Researcher: The target is the middle component of a three-component ABC system from Pseudomonas.

Target sequence: MEGGDVRGLSEGEIVYNSPLGAFLLWTFARKYCMFSKSDSVPFELLFIVLPLLYHGETRKVISSTQSGSGLRIFSAKLSKSPAPTFVIQDRVLGFRGLSLRCISTSIGMNLIQLLPQEGMVRILNVDDSSAPTEFVNDLIKASEKLGRWFAEVDIQEITKLLRILL

Starting minibinder: MKKSKRFAKFILETFKDMGLSPEEIKNFFKENPKFSKPVIPFLKENFDEFDDEEDVEKMKKVIDEL

Predicted starting complex, target first:
Amino acid sequence: MEGGDVRGLSEGEIVYNSPLGAFLLWTFARKYCMFSKSDSVPFELLFIVLPLLYHGETRKVISSTQSGSGLRIFSAKLSKSPAPTFVIQDRVLGFRGLSLRCISTSIGMNLIQLLPQEGMVRILNVDDSSAPTEFVNDLIKASEKLGRWFAEVDIQEITKLLRILL
Amino acid sequence: MKKSKRFAKFILETFKDMGLSPEEIKNFFKENPKFSKPVIPFLKENFDEFDDEEDVEKMKKVIDEL
């Protein structure tokens, strides 16, 4: 049982924390909308975010990649890492349940709204007065980078670069 | 293909990938009313667009019992 140490939340605590995941999805969506100059995100993209953020090696690559570098540079750095080529796909599939729970939580928290007819999610305006820990702040920064990078390309190119099937 | 059809298919496939029983899906809908309110009518409008009739019949039964 790992938790409560001075370094913040364990990975187990992250996986079970739906409000954290919900907030990270909103953070991703907000930056996506900012850089795509729209108010909505393709629904399927929300299923890619947490699998990347909740993997330590992937998060290290996100952190070491400048926000202006773009998805193509990020994906190229991932393909050079020692991780297996199918790790991202396996995590996307394995995280389907958590991702859906976090999406549902974000809707319940009024962070996002579903637009089923359009296949999109719209961000909502929220006031956030939370004071995150250093670890949570690092997750927020990584989520923001993903939002910016995904906004530069369409979903077909995202899935191609990351070698995933949605 | 319509974006709406893609959304409905993705939702059904997600529930299938989670391996949930009909009762577990029913509980998910009950526990998440802001998600369920727009999603349930949308699924009902798009059932005819799916290849896997077993998944569709499972979801229809869940929705009928809500």
């Amino acid at each position: 049982m790992e938790g409560g140490d001075v370094r913040g939340l364990s990975e187990g605590e992250i996986v079970y924390n739906s409000p954290l995941g919900a907030f990270l999805l909103w953070t991703f969506a907000r930056k996506y909308c900012m850089f795509s100059k729209s108010d909505s995100v393709p629904f399927e993209l929300l299923f890619i975010v947490l699998p990347l953020l909740y993997h330590g090696e992937t998060r290290k690559v996100i952190s070491s990649t400048q926000s202006g570098s773009g998805l193509r540079i990020f994906s190229a750095k991932l393909s050079k890492s020692p991780a297996p080529t199918f790790v991202i796909q396996d995590r996307v599939l394995g995280f389907r349940g958590l991702s859906l729970r976090c999406i549902s939580t974000s809707i319940g928290m009024n962070l996002i709204q579903l637009l089923p007819q359009e296949g999109m999610v719209r961000i909502l305006n929220v006031d956030d007065s939370s004071a995150p820990t250093e670890f949570v702040n690092d997750l927020i920064k990584a989520s923001e980078k993903l939002g910016r990078w995904f906004a530069e390309v369409d979903i077909q190119e995202i899935t191609k670069l990351l070698r995933i099937l949605l | 293909m319509k974006k709406s059809k893609r959304f409905a298919k993705f939702i059904l496939e997600t529930f299938k990938d989670m391996g949930l029983s009909p009762e577990e899906i029913k509980n998910f809908f009950k526990e998440n009313p802001k998600f369920s309110k727009p999603v349930i009518p949308f699924l009902k409008e798009n059932f005819d667009e799916f290849d896997d009739e077993e998944d569709v019949e499972k979801m229809k039964k869940v929705i009928d019992e809500l």

Modeller: Nothing here is measured; all structures and effects on binding are computed.

Researcher: The first candidate makes S4→F and T14→Y in the binder's first helix. S4 touches target Q117, while T14 meets target F47, R96 and L100, hydrogen-bonding to R96. What happens?

Modeller: Computed binding drops sharply, and the binder cannot be placed reliably. The rings may not fit where small side chains sit, though either could be responsible.

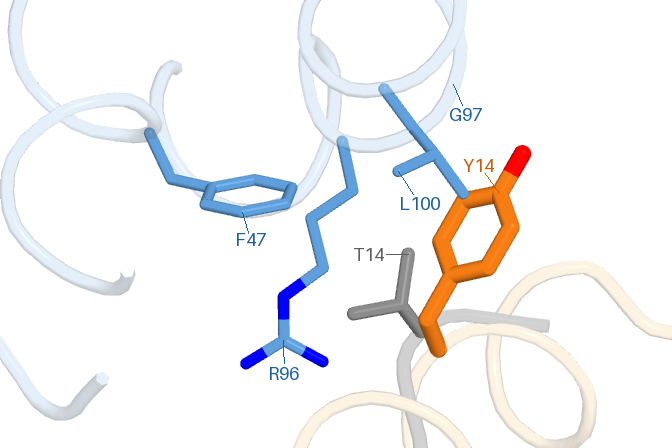
T14→Y near target F47, R96, G97 and L100, with the old side chain gray, the new one orange and target residues blue. Dashes in these pictures mark polar contacts in a single prediction; some don't hold up in repeat predictions, and the text doesn't count them.

Researcher: What about D17→E and M18→R in that helix? D17 forms a salt bridge with target R96, and M18 lies against G97 and L100.

Modeller: The pair is far inferior by the score. E17 keeps the bridge, but R18 loses L100. Putting charge on a nonpolar patch between target arginines may be the cost.

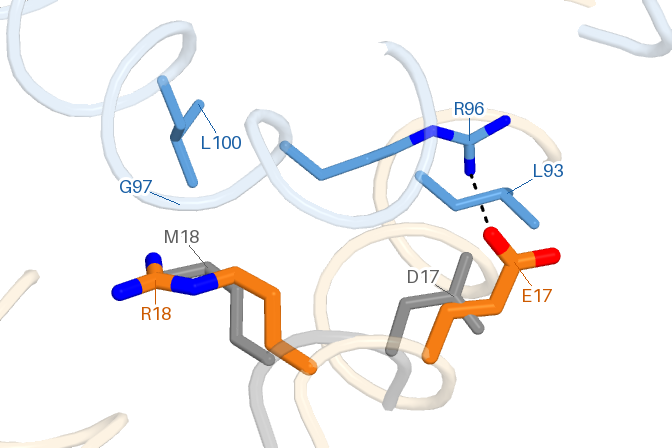
M18→R and D17→E beside target L93, R96, G97 and L100.

Researcher: And K3→Y with F7→W? K3 touches target E118, and F7 rests on F43, P116 and G119.

Modeller: They are predicted to weaken binding. Y3 shifts to G119, W7 additionally reaches L114, and binder F10 loses target E44. Despite new polar contacts elsewhere, the added bulk may unsettle the helix's fit.

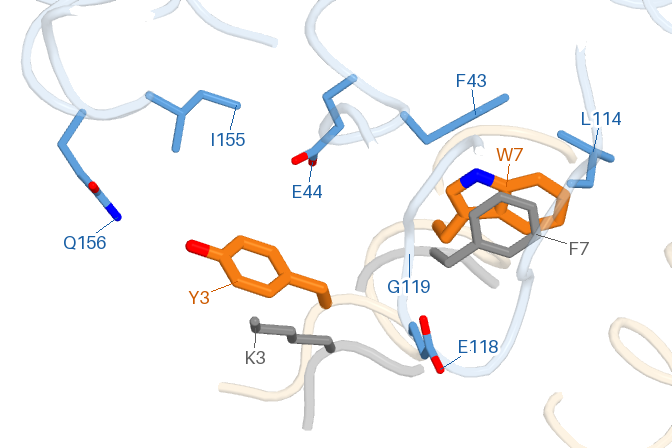
F7→W and K3→Y among target residues including F43, L114, E118 and G119.

Researcher: How do F10→R and N32→D fare? F10 contacts target F43, E44, F47, R96 and L166, and N32, in a binder loop, touches S104.

Modeller: Computed binding goes down steeply. R10 hydrogen-bonds to the L166 backbone but sits near the positive R96, and D32 only grazes the target. Repulsion and charge in a largely hydrophobic site are plausible causes.

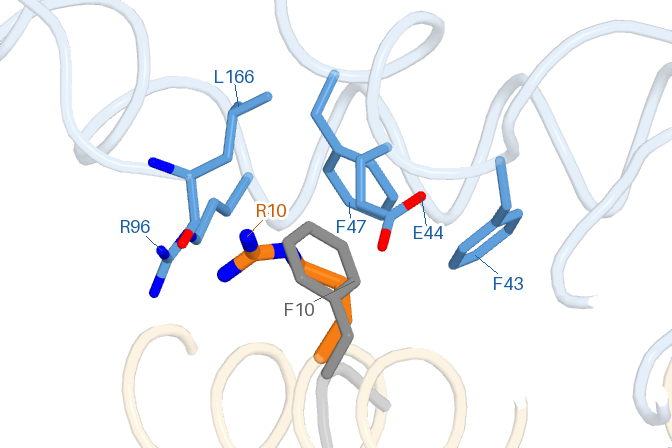
F10→R with target F43, E44, F47, R96 and L166.

Researcher: Suppose F7→A and F10→Y replace both rings flanking target F43.

Modeller: That is predicted to weaken binding greatly. A7 retains only F43, while Y10 loses F43 and E44. Alanine probably leaves its site underfilled, though the tyrosine may contribute.

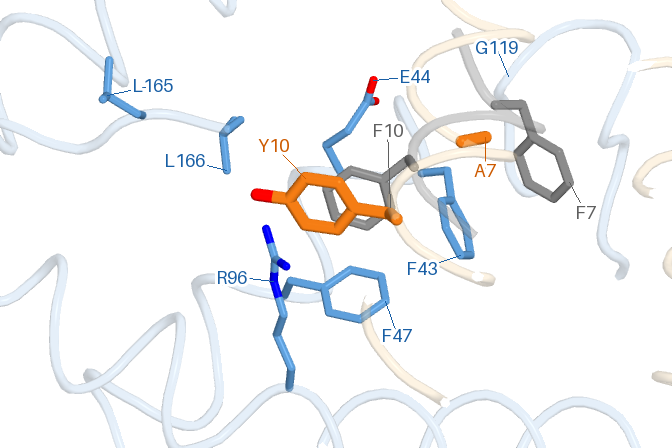
F10→Y and F7→A near target residues including F43, E44, F47, R96 and G119.

Researcher: What if F10→Y, at the target's F43 and F47 patch, comes with M18→Y, beside G97 and L100?

Modeller: By the score, it is much inferior. Y10 keeps the phenylalanine's partners, while Y18 loses L100 and hydrogen-bonds to R101. Both substitutions tried at 18 give up L100, suggesting that contact matters, but neither comes alone.

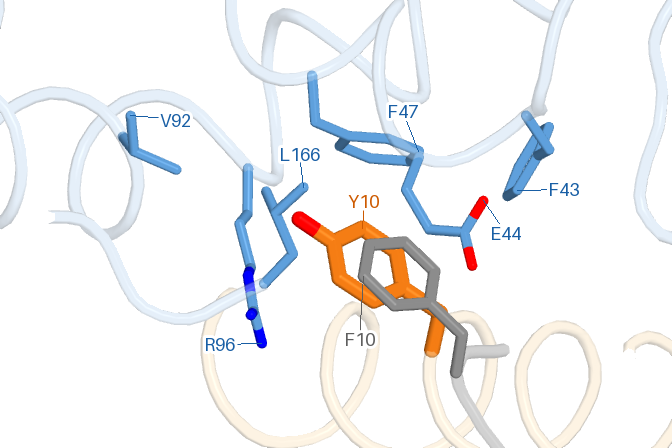
F10→Y amid target F43, E44, F47, V92, R96 and L166.

Researcher: Take F10→L, at the same patch, with E45→Q in the binder's third helix, where E45 only brushes target Q117.

Modeller: Computed binding goes up, making this the running best. L10 keeps F43, E44 and F47, Q45 hydrogen-bonds to Q117, and binder E13 pairs with R96. A compact hydrophobe may suit this patch, but the amide could equally supply the gain.

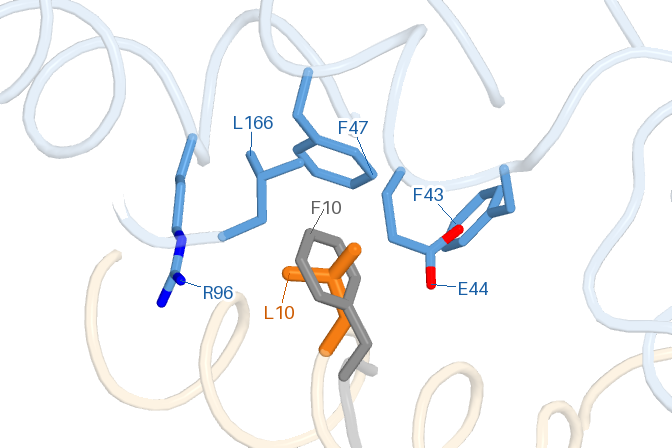
F10→L against target F43, E44, F47, R96 and L166.

Researcher: On that background, what do F35→R and F42→M do in the third helix? F35 covers target L100, S104, I107 and L114; F42 covers P116 and Q117.

Modeller: Computed binding falls heavily, with no dependable binding arrangement. Removing both rings and introducing charge probably disrupts this helix's hydrophobic face.

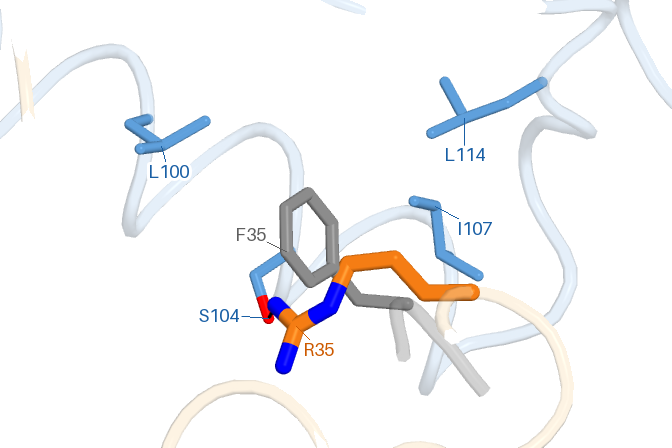
F35→R near target L100, S104, I107 and L114.

Researcher: And F15→E alone, where the binder's first helix touches target L100?

Modeller: It is predicted to weaken binding severely. E15 scarcely reaches L100. Carboxylate is a poor partner for leucine, and the lost ring may also support the binder's own core.

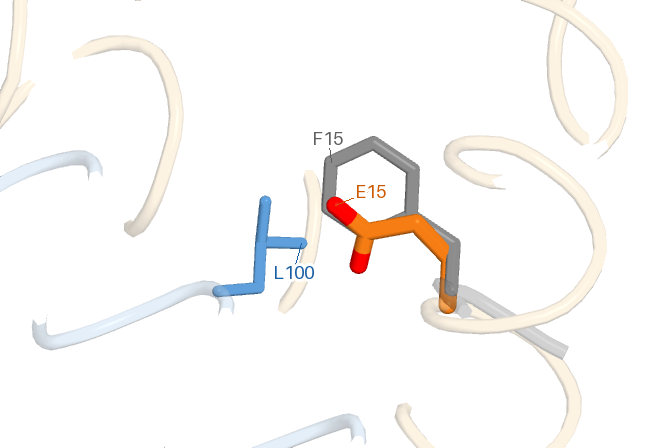
F15→E beside target L100.

Researcher: Consider F7→V and E13→K. F7 sits on target F43, P116 and G119, and E13 makes a salt bridge with R96.

Modeller: This candidate is superior by the score and becomes the running best. V7 keeps the ring's partners, perhaps fitting more comfortably. K13 lies along R96 despite their like charges, and binder F35 loses L114, so the contacts don't readily explain the gain.

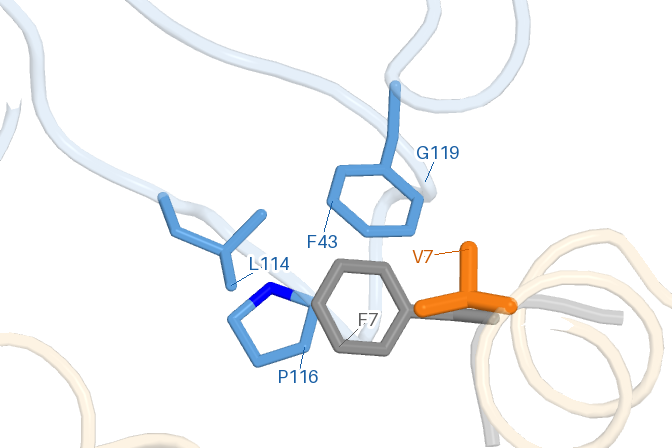
F7→V with target F43, L114, P116 and G119.

Researcher: What about F28→E and K61→R? F28, in the second helix, meets target L100 and R101; K61, in the fourth, has no lasting target contact.

Modeller: Computed binding goes down. E28 forms a salt bridge with R101 but leaves L100, binder P38 loses P116, and R61 stays off the interface. An exposed ion pair probably cannot replace the ring's packing.

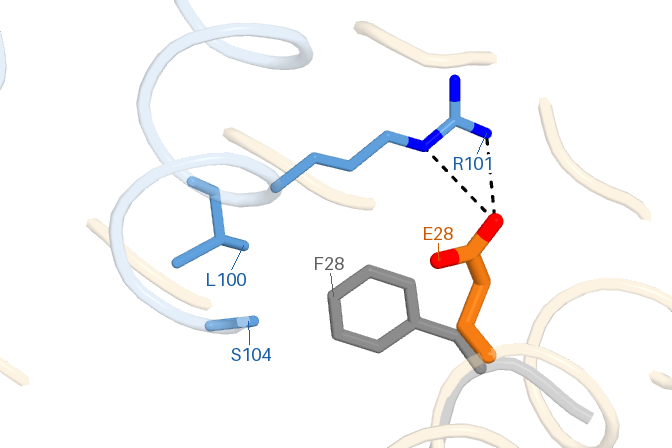
F28→E near target L100, R101 and S104.

Researcher: How about V7→D with K34→R? V7 contacts target F43, P116 and G119. K34, in the third helix, touches I107 and G108 and hydrogen-bonds to N110.

Modeller: The result is far inferior by the score, and its position on the target is uncertain. Burying aspartate in a nonpolar site seems likelier to hurt than the conservative arginine swap, but they aren't separated.

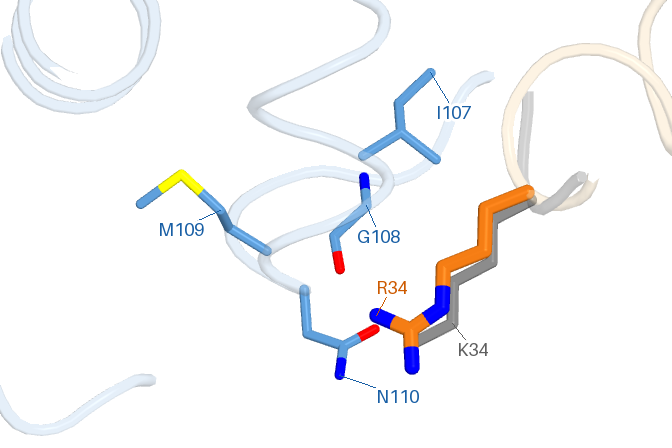
K34→R, overlaid on the earlier design's pose, beside target I107, G108, M109 and N110.

Researcher: And R6→Y with I11→V in the first helix? R6 forms a salt bridge with target E44, and I11 touches F43.

Modeller: Together they are predicted to weaken binding. Y6 still touches E44 but cannot pair with its charge, and V11 meets F43 with less bulk. Either loss could matter.

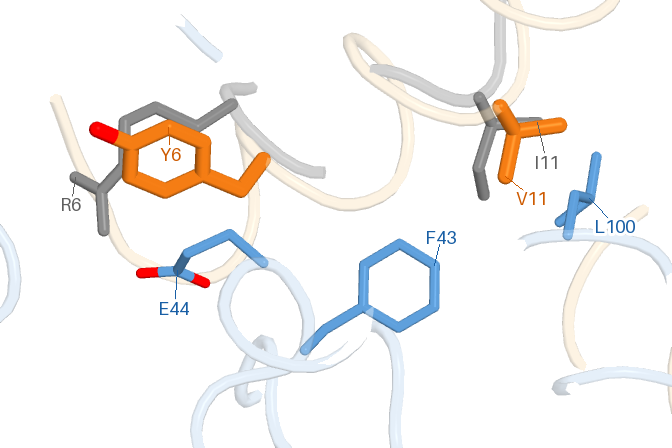
R6→Y and I11→V near target F43, E44 and L100.

Researcher: What follows from F28→Y and F35→L? Both rings contact target L100, with F28 also on R101 and F35 on S104 and I107.

Modeller: Computed binding declines. Y28 hydrogen-bonds to S104 and the L100 backbone, but L35 makes only glancing contact. The new bonds apparently don't compensate for thinner hydrophobic coverage.

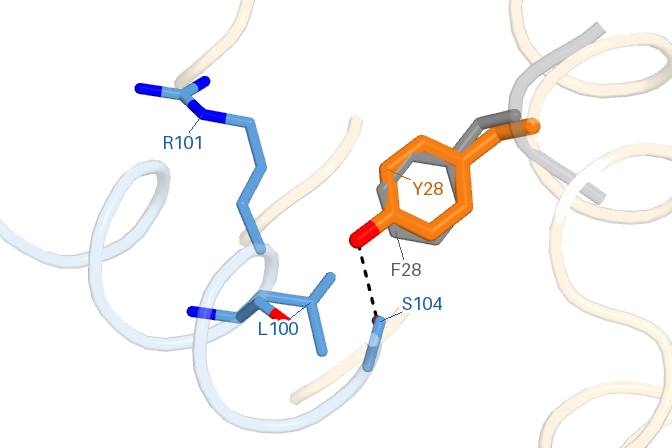
F28→Y beside target L100, R101 and S104.

Researcher: What of N32→Y, at the binder loop position touching target S104?

Modeller: Computed binding is essentially unchanged, so the running best keeps asparagine. Y32 also touches S104 and finds no new partner, suggesting the ring has little to offer there.

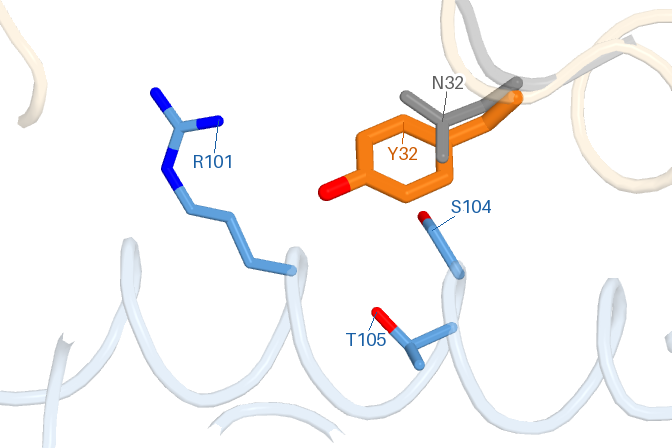
N32→Y near target R101, S104 and T105.

Researcher: And P38→V in the third helix, where the proline touches target P116?

Modeller: It is predicted to strengthen binding and is carried forward. V38 keeps P116 and adds L114, although binder F28 loses L100 and R6 lies less closely against E44. The branched side chain probably fills this nonpolar patch better, and removing proline may steady the helix.

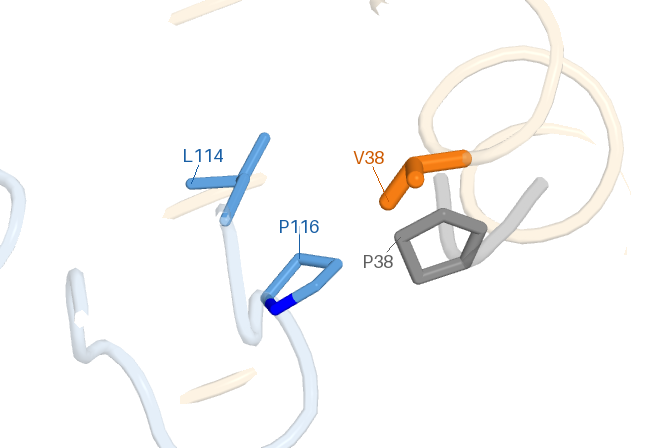
P38→V against target L114 and P116.

Researcher: Which design is best overall?

Modeller: The one carrying F7→V, F10→L, E13→K, P38→V and E45→Q. It is far superior to the start by the score, with a confidently predicted interface.

Final sequence: MKKSKRVAKLILKTFKDMGLSPEEIKNFFKENPKFSKVVIPFLKQNFDEFDDEEDVEKMKKVIDEL

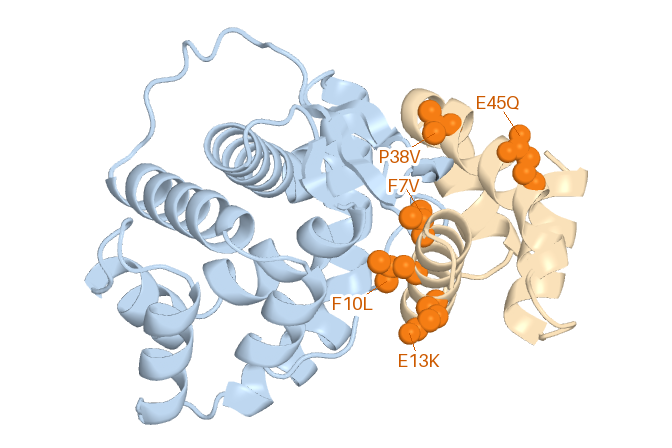
The final complex, with the target pale blue, the binder pale orange and side chains that differ from the start as orange spheres.

Researcher: What does this target want from a binder?

Modeller: The predictions favor hydrophobic side chains of well-matched size. Binder V7, L10 and I11 surround target F43, with L10 reaching F47, and V38 covers L114 and P116. Phenylalanines at binder 15, 28, 35 and 42 cover the surface around target L100, S104, I107 and P116, with M18 over G97 and a small residue, T14, against R96 and L100.

Around that core, the favored design pairs binder R6 with target E44 and D17 with R96, and hydrogen-bonds K34 to N110 and Q45 to Q117. Binder position 32 tolerates either asparagine or tyrosine.

The predictions argue against charge at hydrophobic binder positions, large rings at 4 and 14, and trading nonpolar coverage for polar bonds. Most of this evidence comes from paired substitutions; the clearest single-position preferences are phenylalanine over glutamate at 15 and valine over proline at 38.